The surface our binder covers is mostly helical, with exposed leucines and valines, several arginines, and a few adjoining loop residues. It belongs to a putative secreted protein from Actinomycetes, and the sequence may be just one domain of that protein.

Here is the target: MAKPVRARRLTEDEGRRLLNYVRRGKQGTIRMRRAMITLASSSGTPAPSIARLVAADPDTVRDVIHDFNARGLAALGPS

And here is our starting nanobody: QVQLVESGGGLVQAGGSLRLSCAASRSISSYNVMGWYRQAPGKQRELVADIFGDYLKVYADSVKGRFTIARDNAKNTAYLQMNSLKPEDTAVYYCNALKLSADLDELWGQGTQVTVSS

Predicted complex (target, then binder):
């Protein structure tokens, strides 16, 4: 069984900024989907469940989580 | 369909405390974000606090240190403890729940009035 991947705990500033992207951002963009994946993973939702919720490939979800853990908010891509 | 009902509002003197509750008609465990917003007459609705998952709390600068958000999934309830209340906190307070999904599922309560007299 592969080791589960999870986004690290967010700082308050990271949480505020990610929630703002989700609440105010343009629906259907890659940045929106990455923000949703990151938030859901950091709150404890397993990657397979996230993939179903956001209609994404599980490998894409895992890659987003790994990228966030490596690069923080820069992983969401250009704004 | 999940419905949110706020309670605990009322009239309180400045410096006092109130505890708001937001009861959901069904399970809220799938709602990643619970929050409180407020709207004063003639102003836009503003975020007061979000609780994300079981650990992350985000507050408006104007309430930080005075208000505490919490949630209890077993009781399908979110709470807002409001201490050191000021007349500027007078507003209708709304409970909000957000499910992170492709279509974003967002719920709003009907609101509860909080009035802080000087």

All structures here are models, and computation alone tells us whether a change strengthens, weakens or maintains binding. Numbering runs sequentially along each chain, without an antibody scheme, and the positions we change are always the binder's. Each variant is built on the best design so far and compared with it.

## Position 104

We begin in CDR3 with L to Q at position 104, which is computed to be neutral. Leucine rests against target V22, while glutamine hydrogen bonds to that residue's backbone and to target Q27. Polar contacts apparently make up for the lost hydrophobic one, without a net gain, so leucine stays.

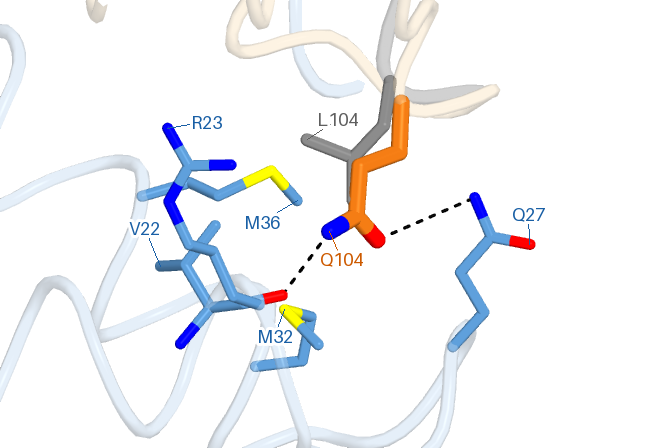
L to Q at position 104, with the old side chain gray, the new one orange, and target residues, including V22 and Q27, blue. Here and below, any dashes link polar atoms that lie close in one sampled model; the description keeps to bonds found in a majority of the models.

## Position 33

V to Q at position 33, in CDR1, gives a poorer predicted binder. Valine lies against target L19; glutamine instead hydrogen bonds to target R23. Binder L98 also loses target R23, and binder A102 loses target V54. One new bond probably cannot repay that much packing, and we keep valine.

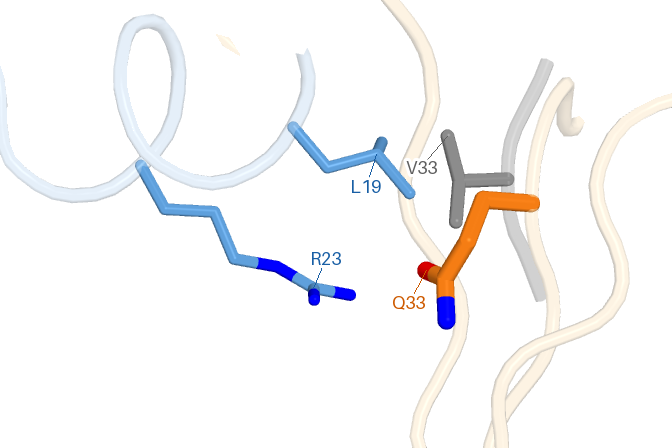
V to Q at position 33, beside target L19 and R23.

## Position 98

In CDR3, L to H at position 98 is computed to be unfavorable. Leucine lies along target R23, whereas histidine only grazes target V22. Among other shifts, the salt bridge from binder E106 to target R23 disappears, which may explain the cost.

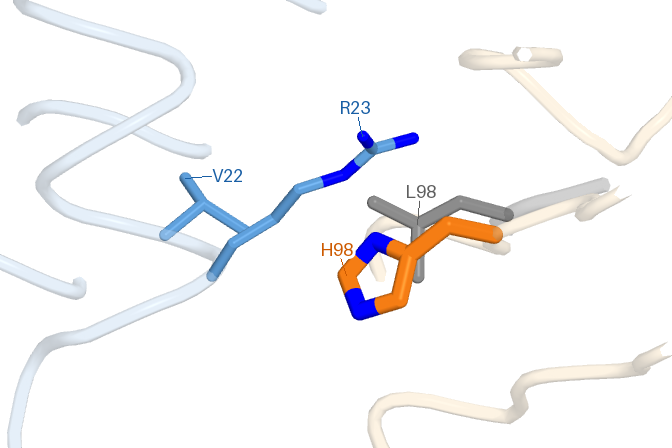
L to H at position 98, near target V22 and R23.

## Position 101

S to G at position 101 leaves predicted binding about the same. Both residues merely brush target M36 and L53, so the serine side chain seems to contribute little here. The change is not carried forward.

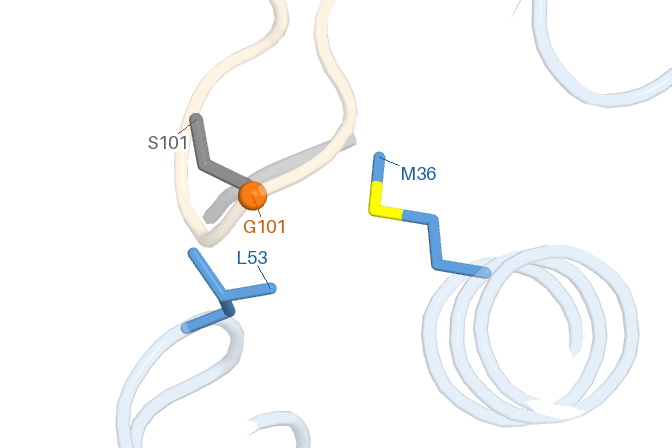
S to G at position 101, near target M36 and L53.

## Back to position 98

L to M at position 98 is computed to be neutral. Methionine preserves the contact with target R23 and also reaches target V22. A flexible hydrophobic chain may suit arginine's aliphatic stem better than histidine does, but leucine stays.

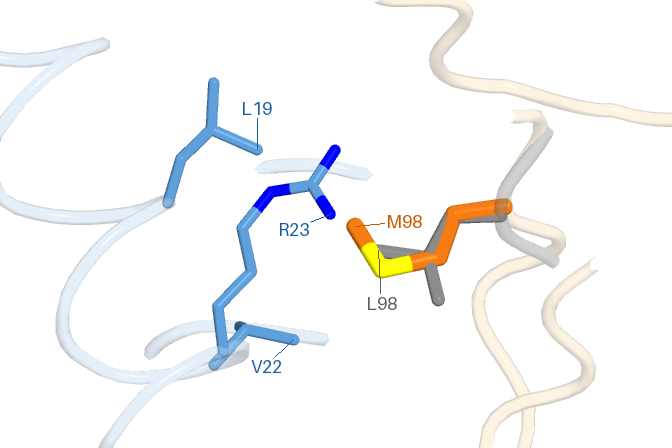
L to M at position 98, with target L19, V22 and R23.

## Positions 52, 96 and 98

Now we combine F to R at position 52, N to Q at position 96 and L to E at position 98. The result is a far poorer predicted binder. Beforehand, F52 in CDR2 covers target L39, S42 and S43, while N96 and L98 engage target R23. The variant cannot be placed reliably on the target. Putting charges at hydrophobic contacts is a plausible cause, but we cannot single out one change.

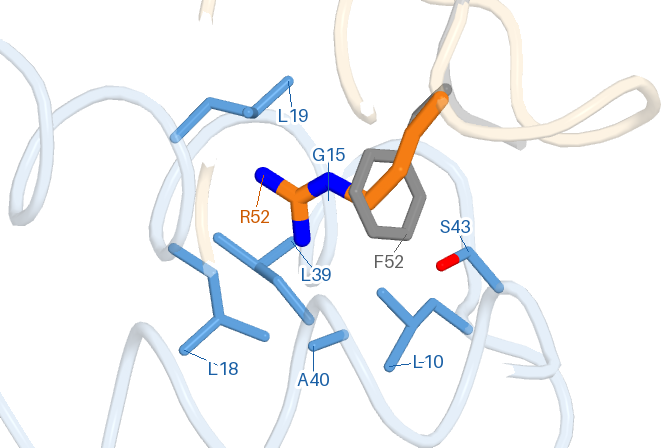
F to R at position 52, with the variant laid onto the earlier design's pose near target L19, L39 and S43.

## Position 102

A to P at position 102 gives a comparable predicted binder. Alanine touches target V54 and makes a backbone-to-backbone hydrogen bond with target L53. Proline, which has no amide hydrogen, loses that bond and leans against target L53, perhaps in compensation. We keep alanine.

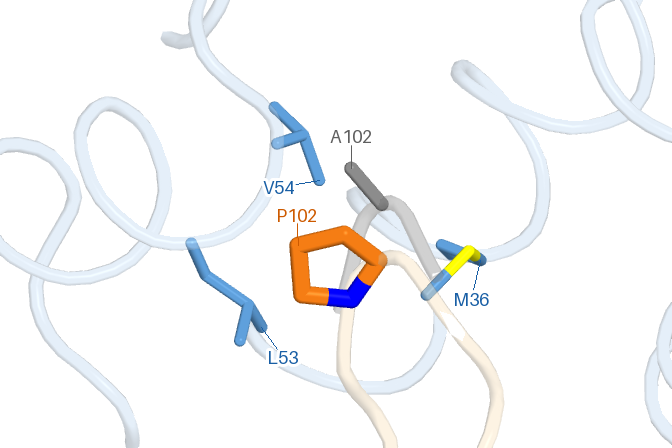
A to P at position 102, beside target L53 and V54.

## Back to position 104

L to F at position 104 makes little computed difference. The ring keeps leucine's contact with target V22 and extends to target Q27. This site appears to accept quite different side chains, and leucine remains.

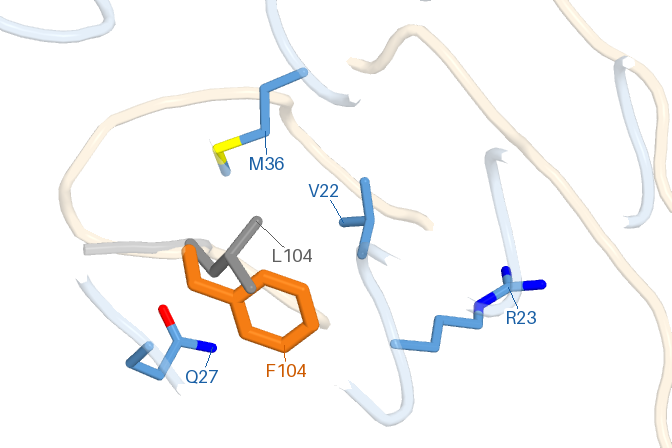
L to F at position 104, near target V22 and Q27.

## Positions 50, 56 and 104

Together, D to A at position 50, L to M at position 56 and L to G at position 104 are computed to be strongly unfavorable. No dependable binding arrangement emerges. Originally, binder D50 forms a salt bridge with target R23, L56 meets target L10 and E12, and L104 meets target V22. Losing a charge pair and hydrophobic surface at once may be too much.

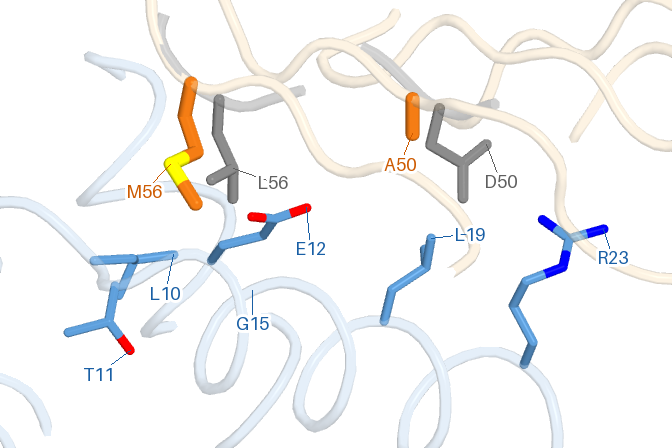
L to M at position 56 and D to A at position 50, with target L10, E12, L19 and R23.

## Positions 50, 55 and 96

Next come D to E at position 50, Y to F at position 55 and N to T at position 96, giving a much poorer predicted binder. Its placement is uncertain, so we reason from the old contacts. Binder Y55 hydrogen bonds to target S42 and the backbone of target L10, and phenylalanine lacks its hydroxyl. The other changes alter the reach of side chains that hold target R23. Any of these could matter.

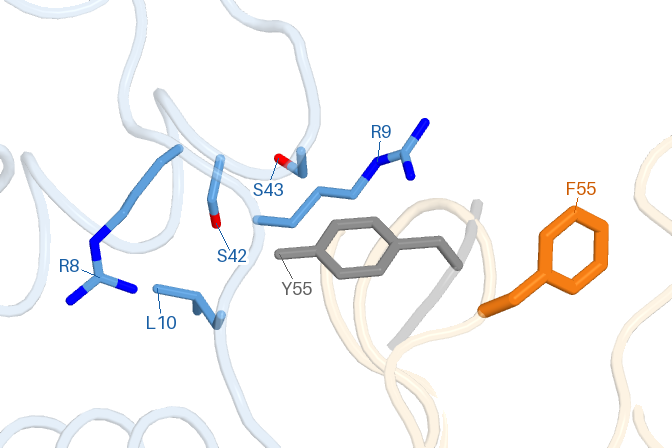
Y to F at position 55, near target R9, L10 and S42.

## Back to position 102

A to I at position 102 is computed to be neutral. The backbone bond with target L53 and the contact with target V54 both persist. Extra bulk seems to add nothing, so alanine stays.

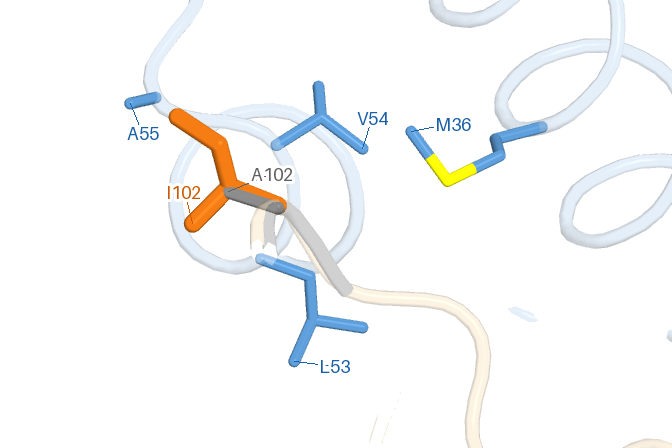
A to I at position 102, beside target L53 and V54.

## Position 53

G to N at position 53, in CDR2, gives a better predicted binder. Glycine hardly reaches target S43, but asparagine hydrogen bonds to it, and binder Y55 settles against target S42 and S43. These gains apparently outweigh lost contacts with target L10 and A40. This becomes the best design so far.

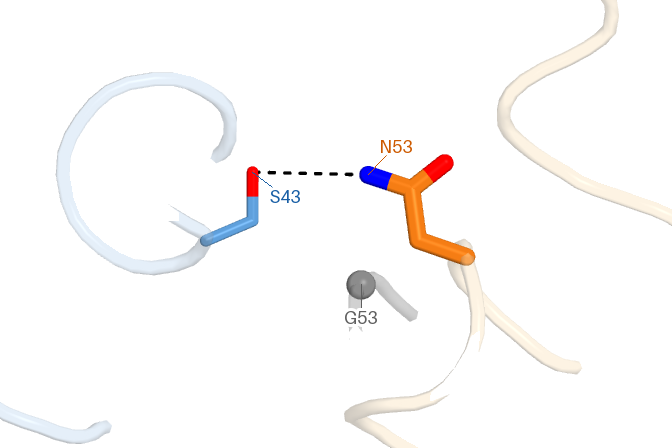
G to N at position 53, beside target S43.

## Position 58

V to H at position 58, also in CDR2, is computed to be unfavorable. Valine rests on target R16. Histidine keeps that contact, adds target G15, and hydrogen bonds to the backbone of target E12 and R16. However, binder V33 and D50 lose target L19, and binder Y37 loses its packing against target R23. Those losses may outweigh the local gain, and we keep valine.

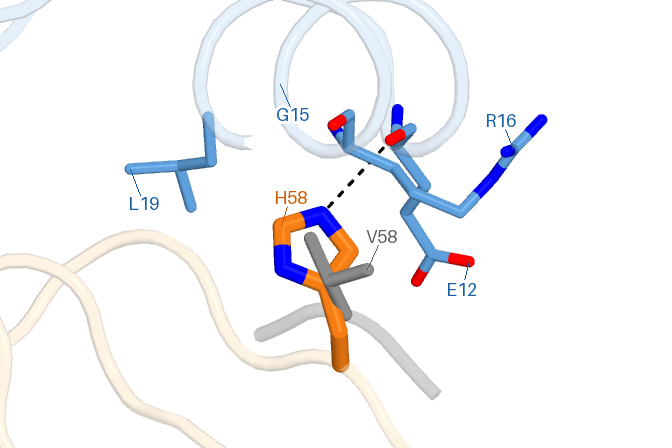
V to H at position 58, with target E12, G15 and R16.

## Position 56

With L to A at position 56, we get a far poorer predicted binder. Both residues touch target G15, so that contact explains little. But the neighboring binder Y55 loses its hydrogen bonds to target L10 and S42, suggesting that leucine's bulk helps seat CDR2.

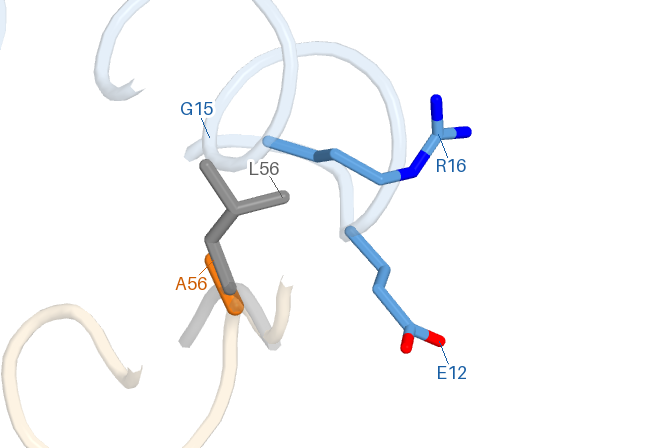
L to A at position 56, with the old binder laid onto the new pose near target E12, G15 and R16.

## Position 52

F to L at position 52 is computed to be favorable. Leucine keeps the contact with target S43 and gives up target L39. Meanwhile, binder N53 nestles against target S43 and bonds to its backbone, and binder L56 regains target L10. The smaller hydrophobic side chain may let the loop fit better, despite some losses elsewhere. We carry it forward.

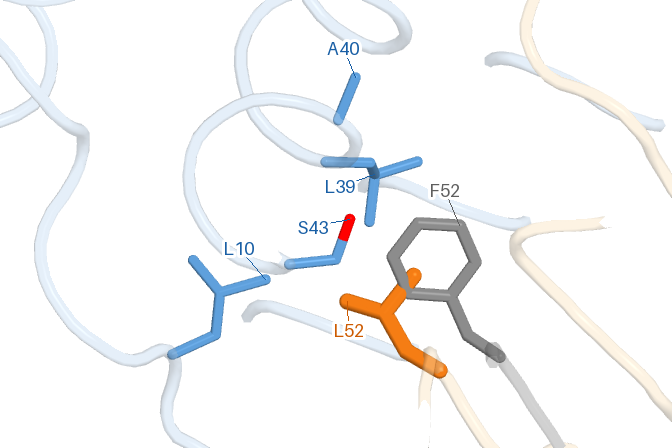
F to L at position 52, near target L39 and S43.

## Positions 53, 58 and 101

We now combine N to G at position 53, V to H at position 58 and S to M at position 101. This is a better predicted binder, and we keep all three changes. Glycine gives up the bond to target S43, histidine again bonds to the backbone of target E12 and R16, and methionine takes over serine's contact with target L53. Binder L52 gains target L39, while binder D50 loses its salt bridge to target R23.

Recall that histidine alone is unfavorable in the earlier design. Its effect may depend on its neighbors, but we cannot credit any one change.

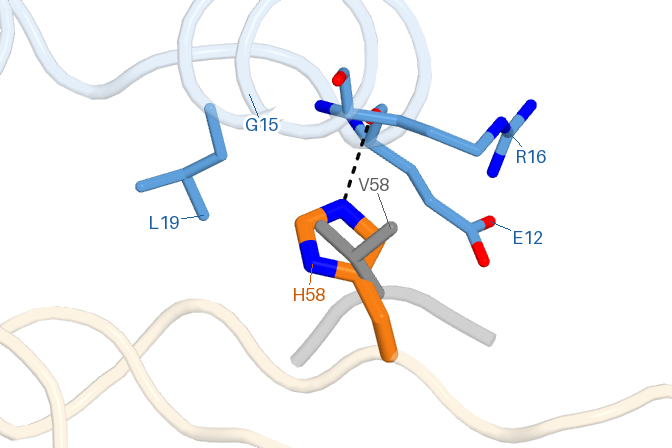
V to H at position 58 in the combined variant, with target E12, G15 and R16.

## Position 55

Y to D at position 55 is computed to be strongly unfavorable. Tyrosine lies against target R9 and bonds to target L10 and S42; aspartate holds no stable contact. Despite the nearby arginine, the acid is probably too short to replace the ring and its hydroxyl.

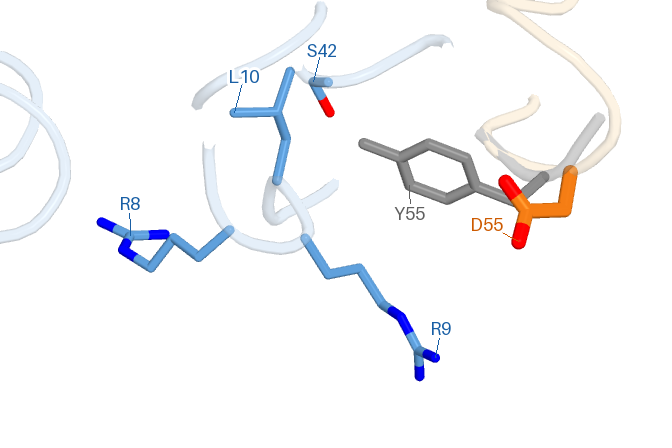
Y to D at position 55, near target R9, L10 and S42.

## Positions 32, 98 and 102

N to P at position 32, L to F at position 98 and A to K at position 102 give a much poorer predicted binder. In CDR1, asparagine hydrogen bonds to target S43 and T45, whereas proline only skims the surface. Phenylalanine adds packing against target V22 and R23, and lysine preserves alanine's contacts. Suspicion falls on proline, though no variant isolates it.

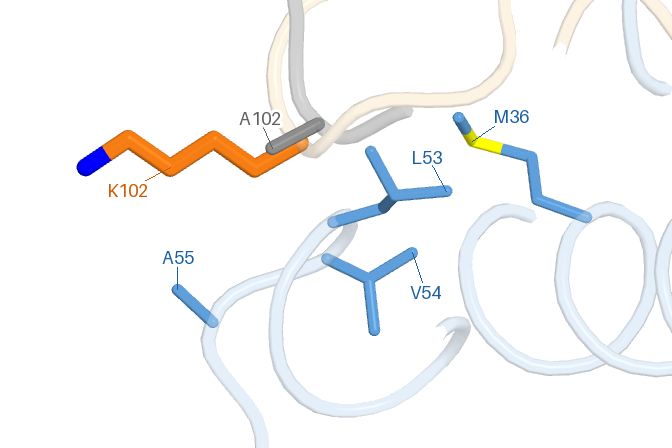
A to K at position 102, near target M36, L53 and V54.

## What this target wants

The overall best design carries F to L at position 52, V to H at position 58 and S to M at position 101. It is a far better predicted binder than the start, with a confidently modelled interface.

Here is its sequence: QVQLVESGGGLVQAGGSLRLSCAASRSISSYNVMGWYRQAPGKQRELVADILGDYLKHYADSVKGRFTIARDNAKNTAYLQMNSLKPEDTAVYYCNALKLMADLDELWGQGTQVTVSS

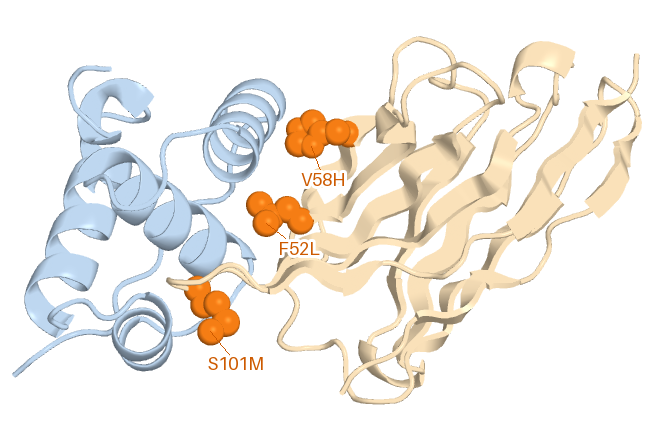
The final complex, with the target pale blue, the binder pale orange, and side chains that differ from the start as orange spheres.

The predictions favor a well-seated CDR2: tyrosine at 55 bridging target L10 and S42, leucine's bulk at 56, and leucine over phenylalanine at 52. Histidine at 58 bonds to the target's helical backbone, but appears in a better predicted binder only alongside binder L52, G53 and M101.

Around that loop, binder N32 bonds to target S43 and T45, while binder Y37, N96 and E106 give target R23 polar and acidic partners. Binder L100, M101, A102 and L104 cover hydrophobic surface, with 102 and 104 tolerating several substitutions.

The predictions argue against short side chains at 55 or 56, glutamine at 33, histidine at 98, and the combinations tried here that disturb several established contacts. An added hydrogen bond is favored only when the rest of the interface does not pay too much for it.